# Nanobody design against a bacterial cupin domain-containing protein

Target, a bacterial cupin domain-containing protein: MPPRPAVHRWDGIAVEKVTEMISRKVVTGGGQMLAQVYLKRGAHIPLHSHASEQMTYVLQGALRCRVGSDEIVVRAGEVLHIPAGRRHQAEALADTFELDVFSPVRDDWLEPSAPQPPAPEPPARRE

Starting nanobody, numbered sequentially along the chain: EVQLVESGGGLVQPGGSLRLSCAASGFTLSEYWMSWVRQAPGKGLEWIGRINTQGRTKYNPSLESLVTISRDNSKNTLYLQMNSLRAEDTATYYCARENLAGYLGGGPITFDVWGQGTTVTVSS

Backbone model:
Amino acid sequence: MPPRPAVHRWDGIAVEKVTEMISRKVVTGGGQMLAQVYLKRGAHIPLHSHASEQMTYVLQGALRCRVGSDEIVVRAGEVLHIPAGRRHQAEALADTFELDVFSPVRDDWLEPSAPQPPAPEPPARRE
Amino acid sequence: EVQLVESGGGLVQPGGSLRLSCAASGFTLSEYWMSWVRQAPGKGLEWIGRINTQGRTKYNPSLESLVTISRDNSKNTLYLQMNSLRAEDTATYYCARENLAGYLGGGPITFDVWGQGTTVTVSS
Repeated sequence: MPPRPAVHRWDGIAVEKVTEMISRKVVTGGGQMLAQVYLKRGAHIPLHSHASEQMTYVLQGALRCRVGSDEIVVRAGEVLHIPAGRRHQAEALADTFELDVFSPVRDDWLEPSAPQPPAPEPPARRE
Repeated sequence: EVQLVESGGGLVQPGGSLRLSCAASGFTLSEYWMSWVRQAPGKGLEWIGRINTQGRTKYNPSLESLVTISRDNSKNTLYLQMNSLRAEDTATYYCARENLAGYLGGGPITFDVWGQGTTVTVSS
């Protein structure tokens, strides 16, 4: 059954903490994903790749990105295009608000596996 | 200070039910992915399940029919409902806050905050 058209309000979507320094809100369609991402200055997104093509629109702040061997600073008002499968990482040079578009949808963000193996283990405890 | 405190453990008969609580302080629980994990005496950690920020749950398939995770945002508290308890469910039960930094980069989901645990003993 095809999905119905829907209006999503960003202020009606619960914020999701990735870490104490990075948060996001995500809207997902059938073929595209749109994410608002907030990064405190110094927040780091580790080197990674994914099948989804990415557009990163910086609305406020600045990111220092490495895409393959290229180092690129993306500032407010600019859009970085990251081709599908390209290894990249980013660091926030200031408190940064960005809008990311992925196509196709980042399935790994929607249905992650269990933490495997759990680490670190807590010390043995009894009440 | 960031803290998780579990409660509600104790002695329960086989076939019984129990609800564990996990009170969070120093952060807003509903903003993080949260897990329950258990450790039976002499065994390793076993993941029970997760509730994400949107309230969606995912469970260890071996436990899925026996457990329910929920939260009460107004009390900043996570719950684990366990039903039809068996002797093998005897364990220390922990709540834990998930850290997604590595997962953004294709690595594992880890835990950055743990509770002290609460002990459940299932015995006649």

All structures and binding effects described here came from computational prediction, not from laboratory measurement.

## 1. L100M

The first candidate swapped Leu100 in the binder's CDR3 loop, which lay against target Val18 and shared a backbone hydrogen bond with it. Compared with the starting design, the initial parent sequence, the predicted outcome was a wash, and the swap was dropped. Met100 kept those interactions and reached target Glu16, while binder Leu104 met target Ile45. The preserved backbone pairing may have mattered more than the extra packing.

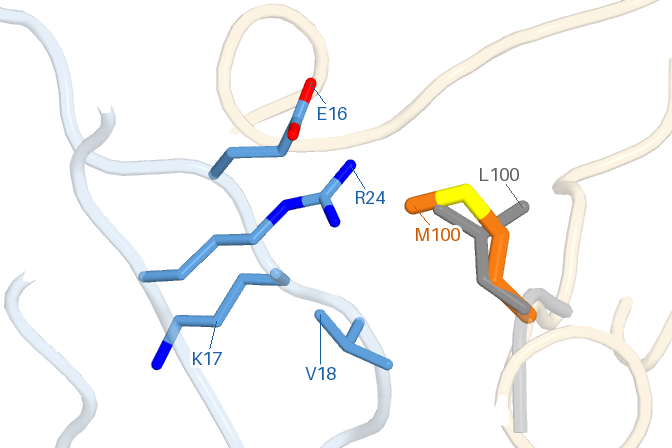
L100M, with the old side chain gray, the new one orange, and target Glu16, Lys17, Val18 and Arg24 blue. In every panel, a dashed line is a polar contact in that particular model; some don't hold up in repeat predictions, and the text doesn't count them.

## 2. E98K

This swap reversed the charge of CDR3 Glu98, which only grazed target Pro115. The complex was predicted to form far less readily than with the parent sequence. The binder could not be placed reliably, and so faint an original contact did not explain the loss.

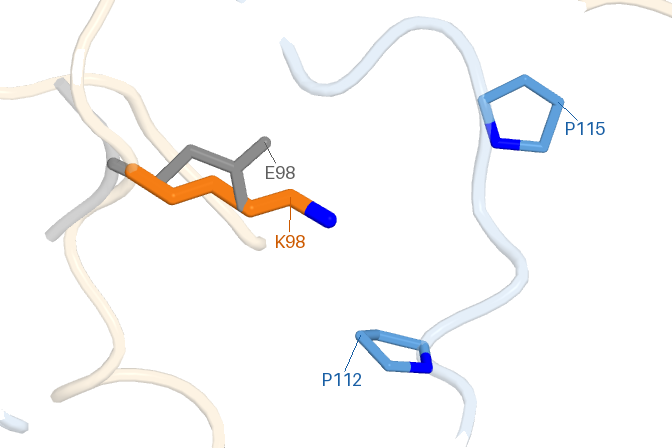
E98K with target Pro112 and Pro115.

## 3. E98I and L100I

Isoleucine replaced both Glu98, at the edge of target Pro115, and Leu100, the partner of target Val18. According to the model, the pair likely diminished binding greatly. No trustworthy arrangement emerged. Both candidates lacking Glu98 fared badly, hinting that it supported the loop's shape, although L100I could also have contributed.

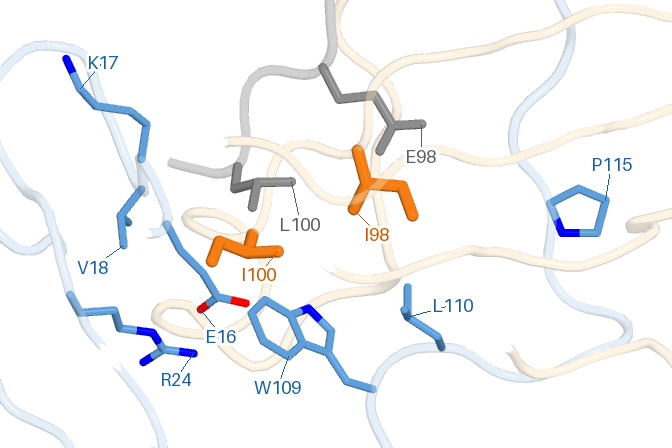
E98I and L100I with target residues including Val18, Trp109 and Pro115.

## 4. Y32I and F111Y

In CDR1, Tyr32 rested against target Lys17 and hydrogen-bonded to target Glu20; in CDR3, Phe111 contacted target Pro115 and Pro118. After both swaps, the nanobody was expected to bind much more loosely than the parent sequence. Its placement was uncertain. Isoleucine lacks tyrosine's ring and hydroxyl, while Tyr111 added a polar group to a side chain that had faced prolines, so either swap might have been costly.

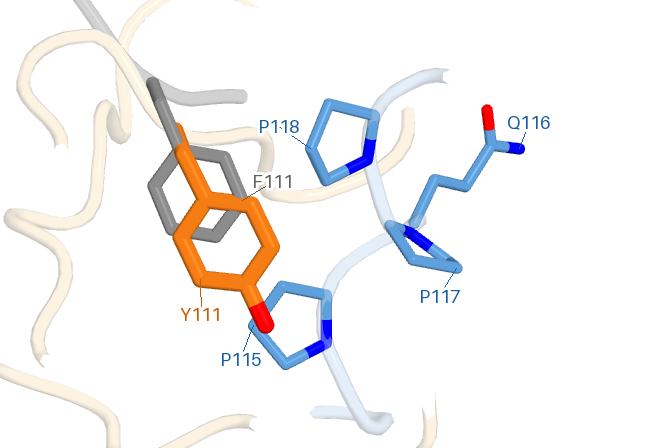
F111Y with target Pro115, Gln116, Pro117 and Pro118.

## 5. R97Y

Tyrosine replaced CDR3 Arg97, which formed a salt bridge with target Glu20. Relative to the parent sequence, this produced far looser predicted binding. The model settled on no dependable complex, but tyrosine cannot supply a positive charge, suggesting that the salt bridge was important.

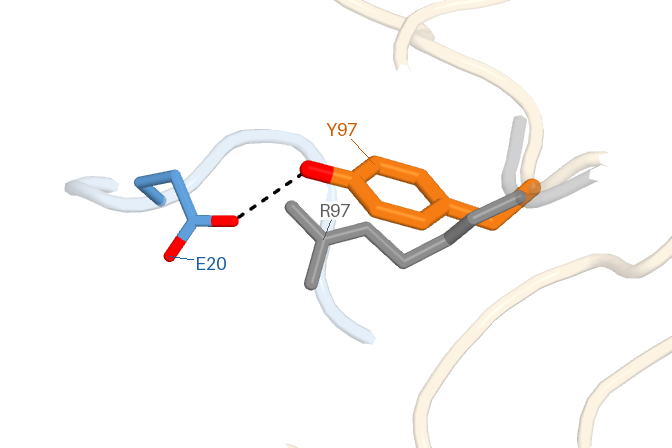
R97Y with target Glu20.

## 6. Y32D and A101L

This candidate changed Tyr32, the partner of target Lys17 and Glu20, and CDR3 Ala101, which brushed target Val18, Thr19 and Pro46. The computed outcome was a large loss against the parent sequence. New contacts could not be assigned with confidence. Asp32 might have repelled target Glu20, or leucine might have crowded its site.

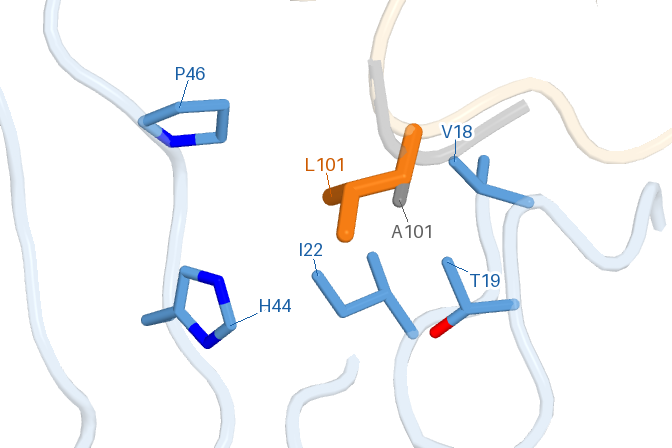
A101L with target Val18, Thr19, Ile22, His44 and Pro46.

## 7. L100F and L104W

Aromatic residues replaced CDR3 Leu100, beside target Val18, and Leu104, against target Val18 and Trp109. The complex was predicted to form about as readily as before, so the parent sequence stayed. Phe100 retained the Val18 interactions and added target Arg24. Trp104 additionally reached target Ile22, Ile45 and His48, and its backbone hydrogen-bonded to target Arg106. This region apparently accommodated larger hydrophobic groups without net benefit.

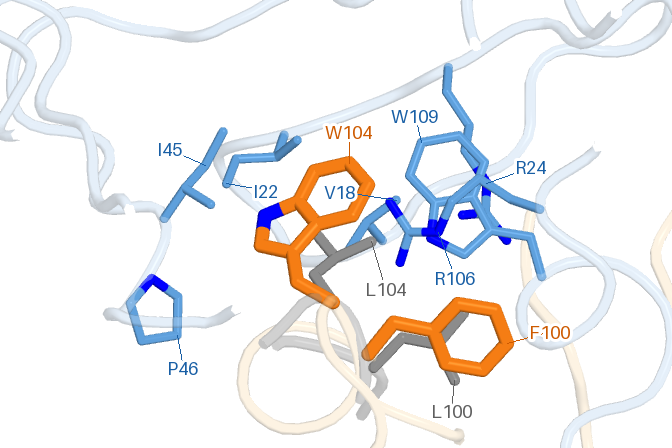
L100F and L104W with target residues including Val18, Arg24, Ile45 and Trp109.

## 8. T110K

Lysine replaced CDR3 Thr110, which had no persistent contact with the target. The model indicated that this likely had no effect on binding, and the swap was not kept. Lys110 also found no lasting partner, which probably explained the tolerance.

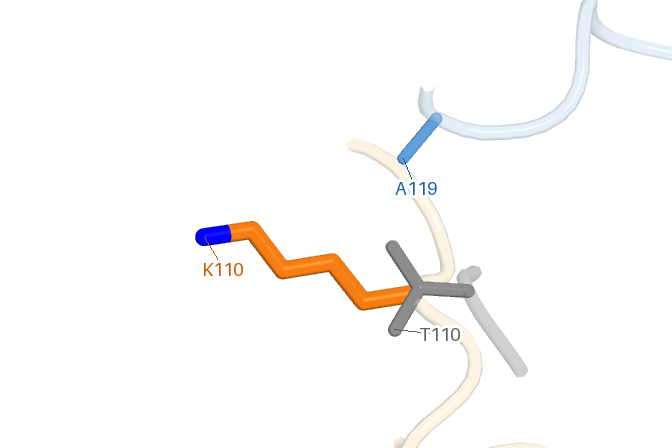
T110K with target Ala119.

## 9. E31I and L104K

CDR1 Glu31 touched target Val15 and Lys17, pairing with the latter's backbone, while binder Leu104 met target Val18 and Trp109. After both swaps, the candidate was predicted to bind more loosely than the parent sequence. Ile31 kept Lys17 but lost Val15, and Lys104 traded its partners for target His48. Binder Arg56 gained a salt bridge to target Glu111, while binder Phe111 lost target Pro118. Putting a charge at a hydrophobic contact was a plausible cause, though neither swap was tried alone.

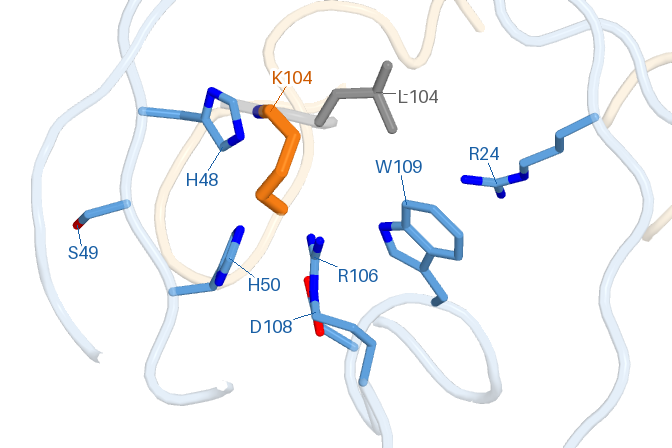
L104K with target residues including His48, Arg106 and Trp109.

## 10. L104V

This swap shortened binder Leu104, the neighbour of target Val18 and Trp109. It produced tighter predicted binding, and the candidate became the parent sequence. Val104 kept both contacts, and its backbone hydrogen-bonded to target Arg106 and Trp109. The compact, branched side chain may have let the backbone settle closer while preserving hydrophobic packing.

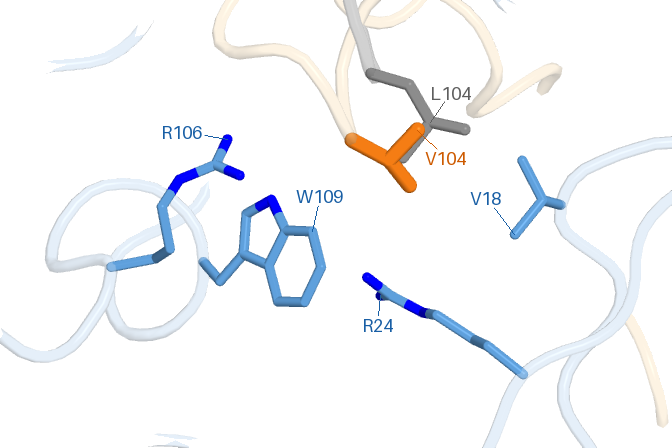
L104V with target Val18, Arg24, Arg106 and Trp109.

## 11. S35H

Histidine replaced CDR1 Ser35, which scarcely reached target Pro115. Against the parent sequence, now carrying Val104, the modelled outcome was a loss. His35 made no stable target contact, and the binder shifted. Its Trp33, Arg56 and Val104 gained target Trp109, Glu111 and His48, respectively. However, Trp33 lost packing with target Glu16, binder Trp47 left target Ala114, and binder Arg50 lost its hydrogen bond to target Ser113. The bulkier ring probably disturbed its neighbours.

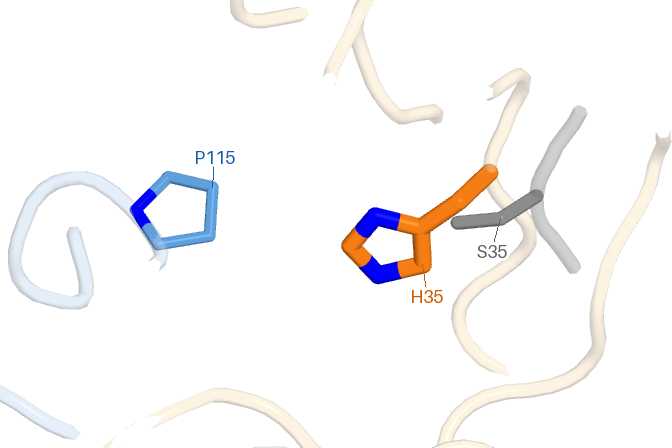
S35H with target Pro115.

## 12. G102A

This candidate added a methyl group to CDR3 Gly102, which had no consistent target partner. The complex was predicted to form more readily, and G102A joined L104V in the parent sequence. Ala102 only skimmed target Pro46, hardly enough to explain the gain. Alanine may instead have made the loop less flexible.

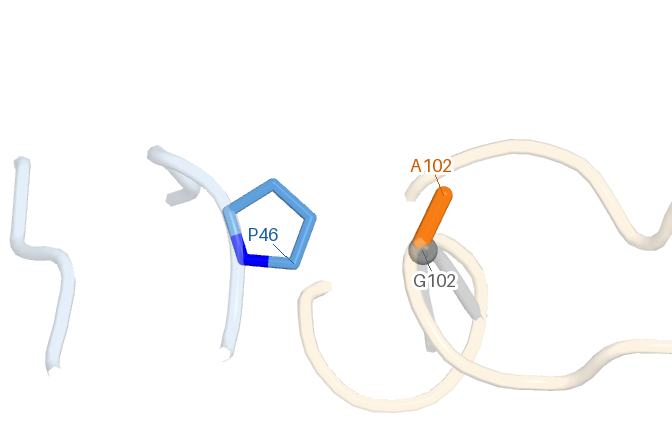
G102A with target Pro46.

## 13. V104L and I109P

Binder Val104 contacted target Val18 and Trp109, with backbone hydrogen bonds to Arg106 and Trp109. CDR3 Ile109 lay against target Pro115 and paired with the backbone of target Gln116. By the model's account, swapping both likely diminished binding sharply relative to the parent sequence.

Leu104 gained target Ile45 but lost the Trp109 hydrogen bond, while Pro109 kept its predecessor's contacts. Binder Arg50 and Pro108 gained target Pro115, and binder Arg97 lost packing with target Glu20. Undoing L104V plausibly contributed, and proline may have strained the loop, but the contacts did not explain the size of the loss.

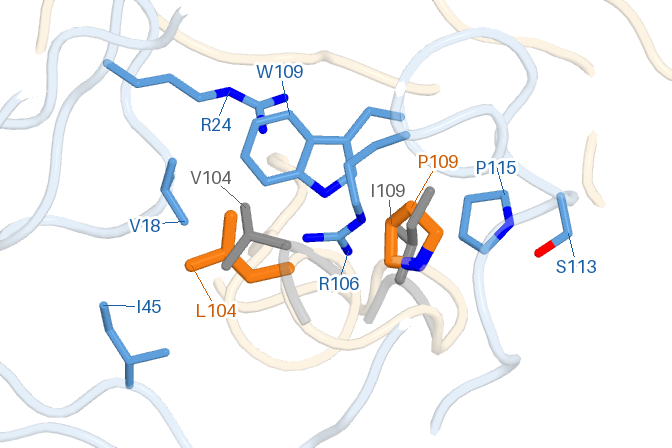
V104L and I109P with target residues including Val18, Ile45, Trp109 and Pro115.

## 14. A101V and G106S

In CDR3, Ala101 now rested on target Pro46, and Gly106 lightly touched target Ser49, Arg106 and Asp108. After both swaps, the nanobody was expected to bind tighter, and both entered the parent sequence. Val101 contacted target Thr19 as well as Pro46, and Ser106 hydrogen-bonded to target Arg106 and Asp108. Fuller packing, the new polar interactions or both could have supplied the gain.

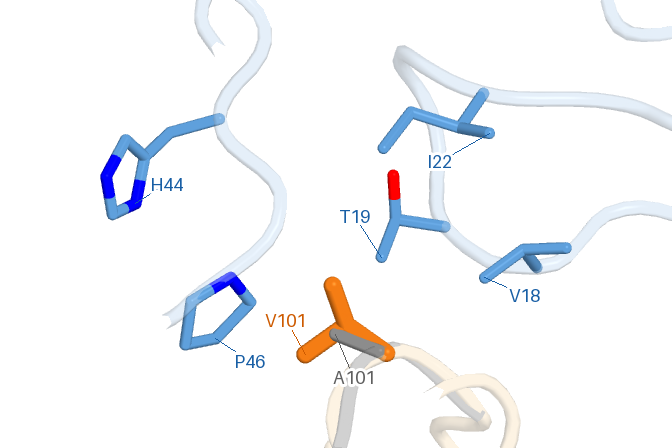
A101V with target Val18, Thr19, Ile22, His44 and Pro46.

## 15. R50Q

Glutamine replaced CDR2 Arg50, which hydrogen-bonded to the backbone of target Ser113. Compared with the parent sequence, this produced far looser computed binding. Gln50 kept that bond, but binder Tyr103 lost its packing against target Asp108 and Trp109 and its hydrogen bond to the Trp109 backbone. Arginine's length or charge may have helped organize this part of the interface.

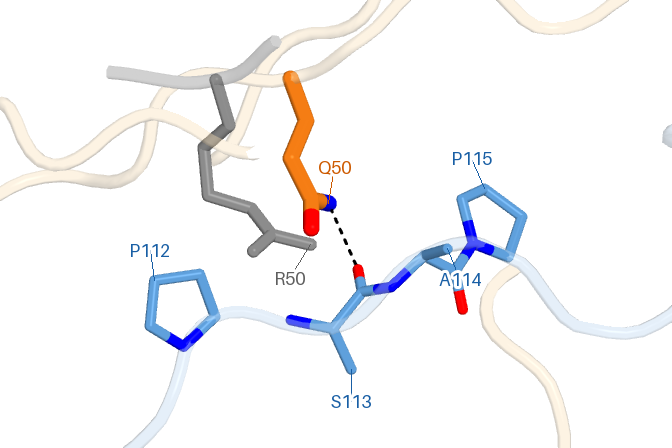
R50Q with target Pro112, Ser113, Ala114 and Pro115.

## What the predictions favored

The best design carried A101V, G102A, L104V and G106S, and was predicted to bind far better than the start, with a confidently modelled interface.

Final sequence: EVQLVESGGGLVQPGGSLRLSCAASGFTLSEYWMSWVRQAPGKGLEWIGRINTQGRTKYNPSLESLVTISRDNSKNTLYLQMNSLRAEDTATYYCARENLVAYVGSGPITFDVWGQGTTVTVSS

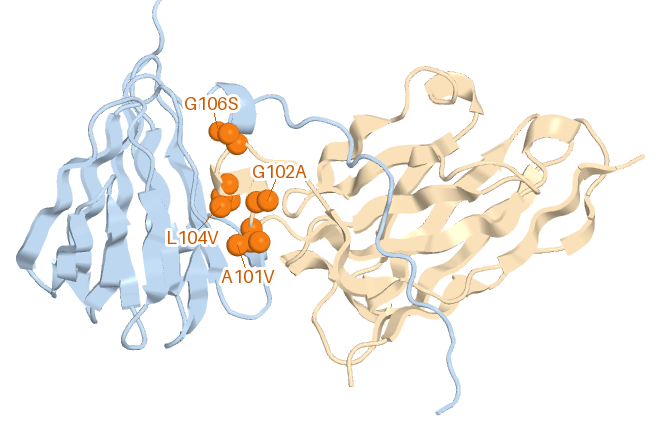
The final complex, with the target pale blue, the binder pale orange and side chains that differ from the start as orange spheres.

Along target residues 15 to 20, the predictions favored keeping positively charged Arg97 and, less certainly, Tyr32 opposite target Glu20. Binder Glu31 and Leu100 supplied backbone pairing, while Trp33 and Thr53, never varied, hydrogen-bonded to target Glu16. Along the target's proline-rich tail, binder Trp47, Ile109 and Phe111 provided hydrophobic contacts, and Arg50, Lys58 and Tyr103 bonded to the target backbone. Arginine was strongly preferred to glutamine at position 50.

The predicted gains came from compact CDR3 residues: valine at 104 against target Val18 and Trp109, alanine at 102, and valine at 101 together with hydrogen-bonding serine at 106. Extra bulk at 100 and 104 brought no advantage. The predictions argued against replacing binder Arg50, Arg97 or Glu98 and against histidine at 35. On the weaker evidence of paired swaps, they also disfavored lysine at 104 and proline at 109.